# Mutations in a nanobody designed against a bacterial toxin

The target is a bacterial toxin, or possibly one domain of it.

Target sequence: MKTYSWDTKKNETLKKLRGISFEEIVYYLSAGHLMDVIDNNKYPDQSIFVIEMNKYIYLVPFKETENQITLITIFKSRKATKKYLKSRK

Starting nanobody, numbered sequentially along the chain: QVQLQESGGGLVQAGGSLRLSCAASRSTLTILNANWYRQPPGMQRELVATISVRGKTDYADSVKGRFTISRDRARNTVYLQMNSLKPEDTGVYYCNAKGYDILSGSRDQYWGQGTQVTVSS

In silico complex, binder last:
């Protein structure tokens, strides 16, 4: 089993500026809100969680080692919301 | 160890219907894209239906219009609705899916153990 980790300063910044945290990401992952896992074209050693939260898609780049999954940042994505949620309507 | 579990197979008369289900055996394993295969008696396993992560579906010509693949994300379950069944649909049906396990961090391709479907004339 791997542990989830992140930069504490980044998490504080995300809370203050965007009202969202890595703790919330771990919660939504465990609550069955993971829609997809995709490759990160910019950073080949990273993948991206595609997560549904409150009817929007959030993209969470992460990297993985033998013992850890490190969450990098969190974006809300209008393009991914259209791609993953609106195509069902 | 089996990571996907099929259910819903059985014996049915020609013209009848069955619904197959495929679920992850662990709650930490999210099914992403999924496929149904079947293996008729004495034949090779063949692809029947696919569903992508975005819900795009595709079917073998032999089942188009009769079979429907679908997904319930809240239940983490994939279905194959089989209508207007024919004796030729007899075989073992297998779920095959890409999944992500949030505890192990692995993206892998998984197979179920199979469920028998027998269509009598």
């Amino acid at each position: 089993m791997k542990t989830y980790s992140w930069d504490t300063k980044k998490n504080e910044t995300l809370k203050k500026l965007r009202g969202i945290s890595f703790e919330e990401i771990v919660y939504y992952l465990s609550a069955g809100h993971l829609m997809d896992v995709i490759d990160n074209n910019k950073y080949p050693d990273q993948s991206i969680f595609v997560i549904e939260m409150n009817k929007y898609i959030y993209l969470v780049p992460f990297k993985e080692t033998e013992n850890q999954i490190t969450l990098i940042t969190i974006f809300k994505s209008r393009k991914a919301t259209k791609k993953y949620l609106k195509s069902r309507k | 160890q089996v990571q996907l579990q099929e259910s819903g197979g059985g014996l049915v008369q020609a013209g009848g219907s069955l619904r197959l289900s495929c679920a992850a055996s662990r709650s930490t394993l999210t099914i992403l894209n999924a496929n149904w295969y079947r293996q008729p008696p004495g034949m090779q396993r063949e692809l029947v239906a696919t569903i992508s992560v975005r819900g795009k579906t595709d079917y073998a010509d032999s089942v188009k219009g009769r079979f429907t693949i679908s997904r319930d994300r809240a239940r983490n379950t994939v279905y194959l609705q089989m209508n207007s069944l024919k004796p030729e649909d007899t075989g073992v049906y297998y779920c095959n899916a890409k999944g992500y396990d949030i505890l192990s961090g692995s993206r892998d391709q998984y197979w179920g153990q199979g469920t028998q479907v027998t269509v009598s004339s």

Every structure and outcome here is a computational prediction, and none comes from an assay.

## Y100F

In the presence of Y100F, predicted binding to the target appears essentially unaffected. In CDR3, both Y100 and F100 rest against target L34, V37 and F49, and binder I102 now also packs against target Y4. The ring appears to matter more to this hydrophobic patch than the hydroxyl does. The starting design remains the current lead.

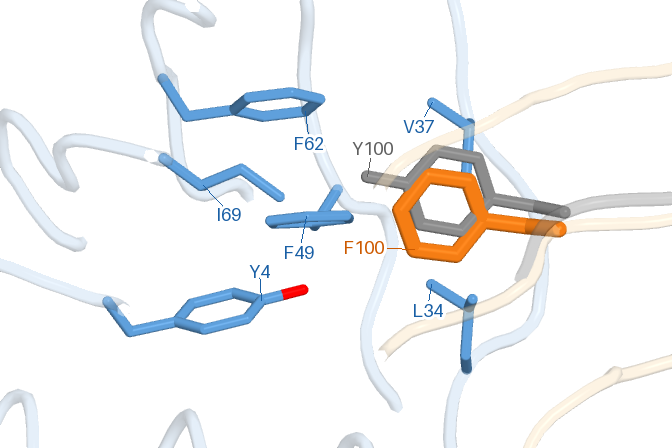
Y100F beside target L34, V37 and F49, with the old side chain in gray, the new one in orange and target residues in blue. Each close-up shows one of several predicted models, with close polar atoms joined by dashes; the description keeps to bonds found in a majority of the models.

## L32F

Relative to the current lead, L32F weakens the predicted association. In CDR1, L32 lies against target D36, whereas F32 spreads across target L34 through V37. Other contacts rearrange: binder K98 gains a salt bridge to target D36, but framework R73 loses its hydrogen bond to the target M35 backbone and Y100 leaves target L34. The larger ring may disturb its neighbours, and it is not kept.

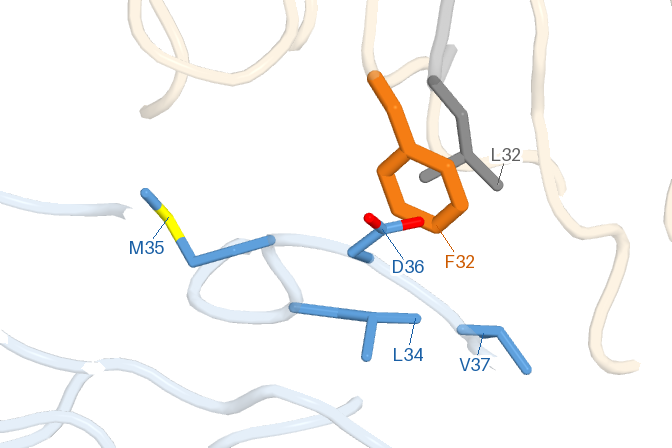
L32F with target L34, M35, D36 and V37.

## L103N

Modelling L103N suggests poorer binding. In CDR3, L103 packs against target M1 and forms a backbone-to-backbone hydrogen bond with target K2, while N103 only grazes both. Neighbouring I102 also loses its backbone hydrogen bond to target Y4, despite new polar contacts at binder K98 and Y100. Leucine probably helps hold the loop along the target's N-terminus, and it stays.

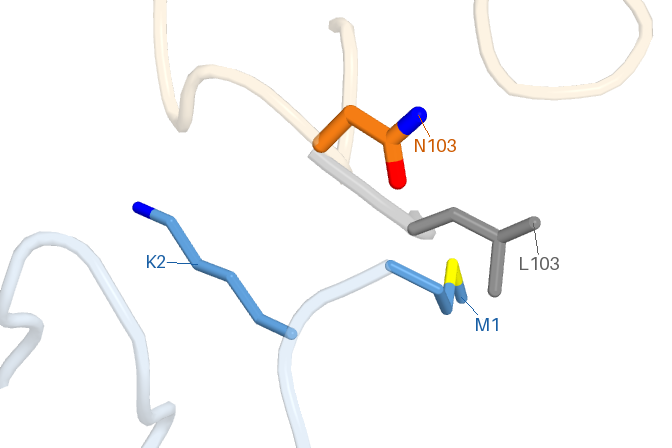
L103N with target M1 and K2.

## S104N, G105P and R107G

With S104N, G105P and R107G in CDR3, predicted binding appears greatly diminished, and the complex cannot be modelled reliably. In the current lead, S104 and G105 hardly reach the target, but R107 forms a salt bridge with target D39 and hydrogen bonds to target S47 and the V37 backbone. Glycine cannot supply these side-chain interactions, and proline restricts the loop. The effects cannot be separated, and all three mutations are dropped.

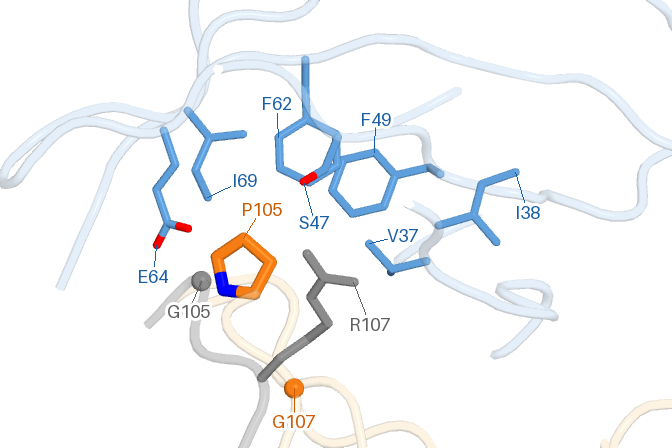
G105P and R107G with target V37, S47, E64 and I69.

## Y100N

Relative to the current lead, Y100N sharply weakens the predicted association and leaves no dependable binding geometry. A small polar amide replaces the ring that covers target L34, V37 and F49. Since phenylalanine is tolerated, the likely requirement is a large nonpolar surface. The mutation is discarded.

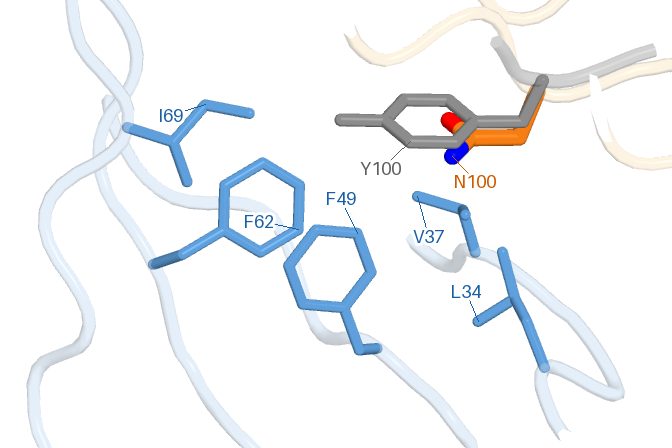
Y100N with target L34, V37 and F49.

## V53P

Modelling V53P suggests better binding. In CDR2, proline sits against target D36 just as valine does. Binder L32 extends to target V37, while R73 loses its hydrogen bond to the target M35 backbone. These shifts do not clearly explain the gain, although proline may steady the loop. This design becomes the current lead.

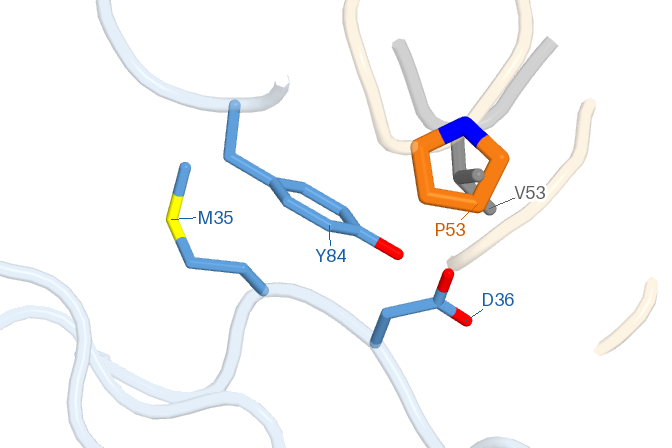
V53P with target M35, D36 and Y84.

## L103R, S104N and G105P

In the presence of L103R, S104N and G105P, predicted binding appears much diminished. R103 still lies against target M1 but lacks leucine's backbone hydrogen bond to target K2. N104 makes no lasting contact, and P105 presses against target K2 and I69, which glycine only brushes. The CDR3 tip may be distorted, though no single mutation can be blamed. The current lead is unchanged.

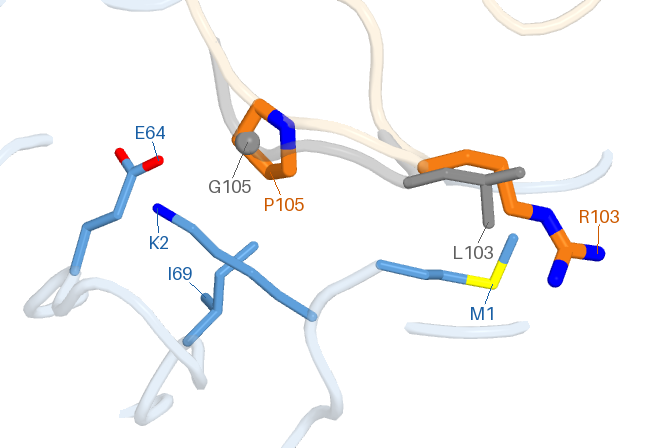
L103R and G105P with target M1, K2, E64 and I69.

## L32G and S104D

Relative to the current lead, L32G with S104D greatly weakens the predicted association. G32 gives up leucine's packing against target D36 and V37, while D104, like serine, only skims target K2 and E64. The nanobody shifts, and its R107 leaves target V37 and D39 to pair with target E64. Lost packing is a plausible cause, but the new negative charge near target E64 could also contribute. Neither mutation is kept.

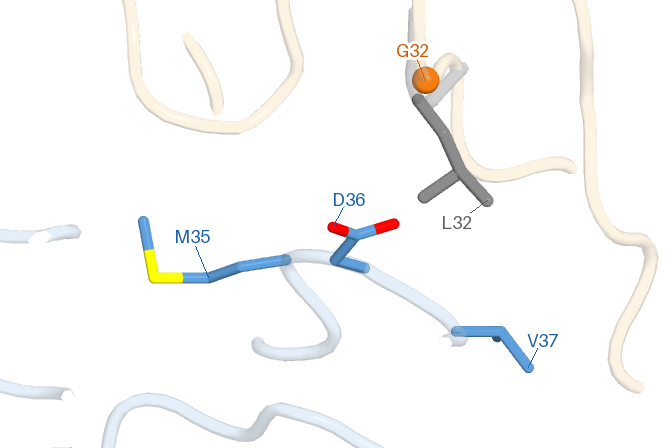
L32G with target M35, D36 and V37.

## L32S

Modelling L32S suggests far poorer binding, with no reliable placement of the nanobody. This mutation isolates position 32, replacing the leucine against target D36 and V37 with a small polar residue. Because phenylalanine also fares worse, the site seems to favor a medium-sized aliphatic side chain. L32 is retained.

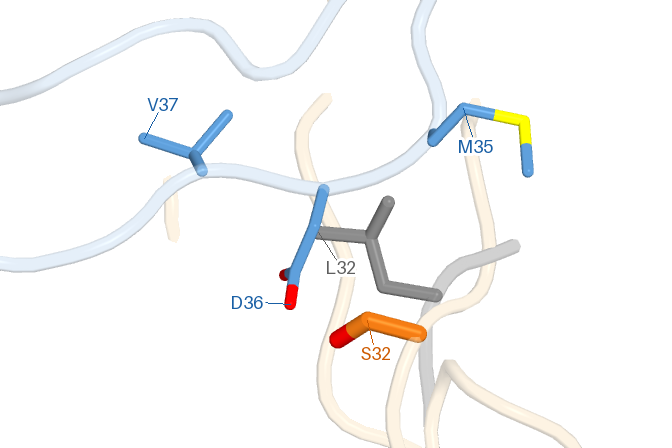
L32S with target M35, D36 and V37.

## T30I and Y100F

In the presence of T30I and Y100F, predicted binding appears enhanced. In CDR1, I30 keeps threonine's contact with target L34 and offers it a more hydrophobic partner. F100 stays against target V37 and F49 but exchanges target L34 for F62, and binder R107 loses its hydrogen bond to the target V37 backbone. Y100F alone makes little difference in the starting design, which hints at a role for T30I, but that mutation is not tested alone. Both enter the current lead.

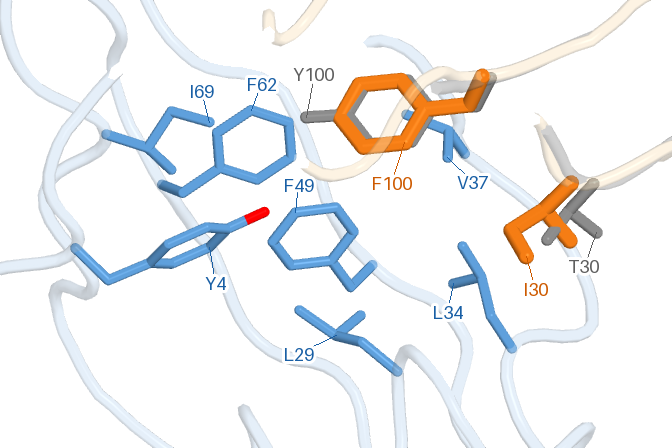
T30I and Y100F with target L34, V37, F49 and F62.

## N33D

Relative to the current lead, N33D does not appreciably alter the predicted association. Neither side chain at this CDR1 position engages the target consistently, which may explain why the charge is tolerated. Binder L32 gains contact with target L34, and R107 recovers its hydrogen bond to the target V37 backbone, without evident benefit. N33 stays.

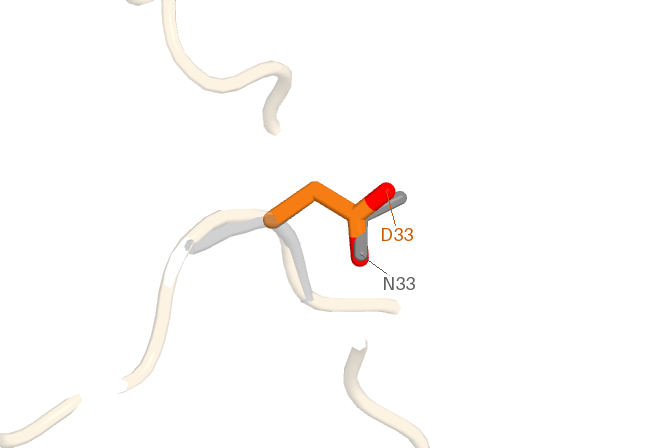
N33D, with no target residue close enough to be drawn.

## P53S and I102R

Modelling P53S with I102R suggests about the same binding. S53 remains against target D36 and adds a hydrogen bond to it. R102 preserves the backbone hydrogen bond to target Y4 and the packing against target L29, loses contact with target S30, and hydrogen bonds to the backbones of target V26 and L29. The new bonds may only repay the cost of removing polar groups from water, or the two mutations may offset each other. Neither is carried forward.

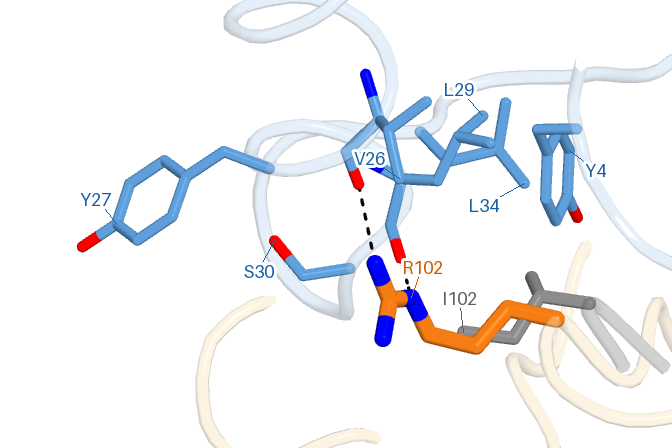
I102R with target Y4, V26, L29 and S30.

## I30Y, P53R and I102Y

With I30Y, P53R and I102Y, predicted binding appears severely diminished, and no trustworthy complex emerges. In the current lead, I30 meets target L34, P53 meets target D36, and I102 meets target Y4, L29 and S30. All three replacements are larger, so crowding is possible, but its location cannot be established. The set is dropped.

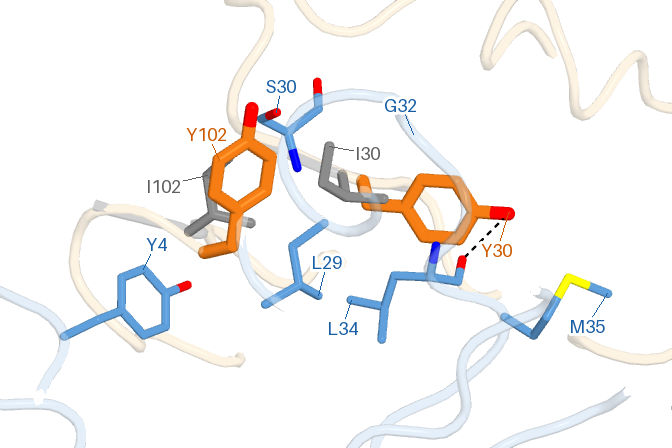
I30Y and I102Y with target Y4, L29, S30 and L34.

## L32N, R54L and R107K

Relative to the current lead, L32N, R54L and R107K markedly weaken the predicted association and leave the binding geometry uncertain. They replace the leucine against target D36 and V37, the CDR2 arginine against target K83 and Y84, and the CDR3 arginine that bonds to target D39 and S47. Lysine keeps the charge but offers fewer hydrogen-bonding options. A polar residue at 32 could be enough to explain the loss, given L32S, but the mutations are not separated. None is kept.

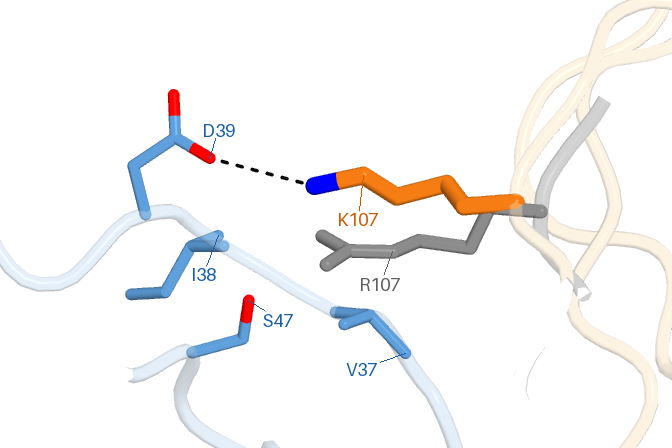
R107K with target V37, D39 and S47.

## T28S, R54Y and K98R

Modelling T28S, R54Y and K98R together suggests better binding. Position 28 in CDR1 has no persistent target contact before or after. Y54 preserves the packing against target K83 and Y84 while removing a positive charge from beside that lysine. In CDR3, K98 only just reaches target D36 and V37, whereas R98 forms a salt bridge with D36 and a hydrogen bond to the V37 backbone. Reduced repulsion and the new bonds may both help, though their shares are unknown. All three join the current lead.

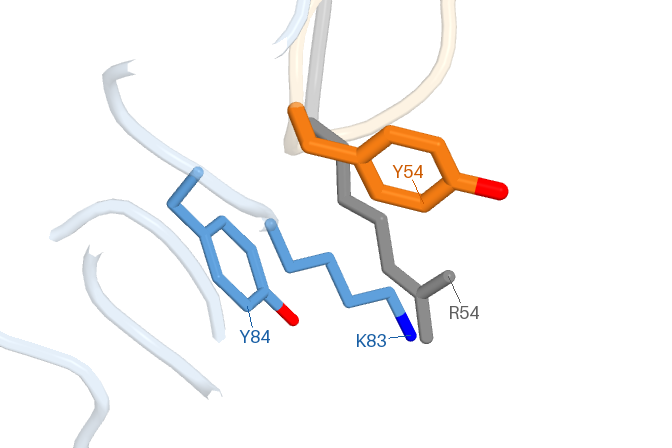
R54Y with target K83 and Y84.

## L32A and G105P

In the presence of L32A and G105P, predicted binding appears strongly diminished. L32 now packs against target L34, D36 and V37, but A32 makes only glancing contact with target M35 and D36. P105 settles against target K2, E64 and I69, and binder R107 loses the salt bridge it forms with target E64 in the current lead. The loss fits the other small residues tried at 32, although proline may add to it. Both mutations are dropped.

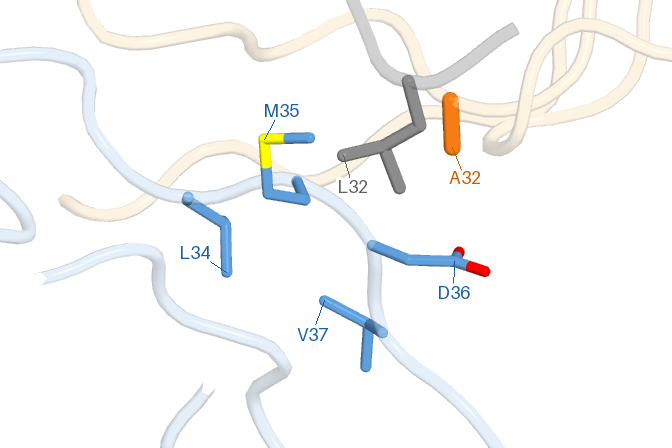
L32A with target L34, M35, D36 and V37.

## The final design and what the target favors

The best design carries T28S, T30I, V53P, R54Y, K98R and Y100F. It is predicted to bind far better than the starting nanobody, and its interface is modelled with confidence.

Final sequence: QVQLQESGGGLVQAGGSLRLSCAASRSSLIILNANWYRQPPGMQRELVATISPYGKTDYADSVKGRFTISRDRARNTVYLQMNSLKPEDTGVYYCNARGFDILSGSRDQYWGQGTQVTVSS

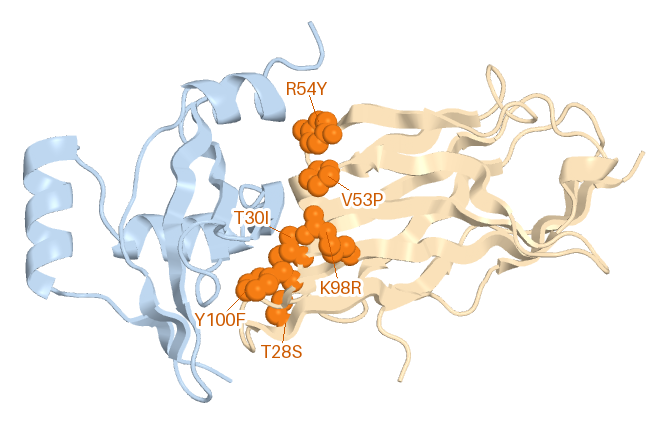
The whole final complex, with the target in pale blue, the binder in pale orange and side chains that differ from the start as orange spheres.

The predictions favor a nonpolar core built on binder positions 32 and 100. Leucine suits position 32, against target L34, D36 and V37, and an aromatic ring, either phenylalanine or tyrosine, suits position 100, against target V37 and F49. Isoleucine at 30 adds hydrophobic cover for target L34, and proline at 53 is favored beside target D36.

At the CDR3 tip, the preferred designs keep backbone hydrogen bonds from binder 102 and 103 to target Y4 and K2, with leucine at 103 against target M1. Around the core, the best design places arginine at 98 against target D36, arginine at 107 against target S47 and E64, and uncharged tyrosine at 54 beside target K83 and Y84. Support for these three choices comes only from combined mutations.

The predictions argue against small, polar or bulky aromatic residues at 32, and against asparagine at 100 or 103. Proline at 105, replacement of R107, and simultaneous enlargement of 30, 53 and 102 occur only in much poorer designs, though always as part of multiple changes. Additional contacts alone do not ensure better predicted binding.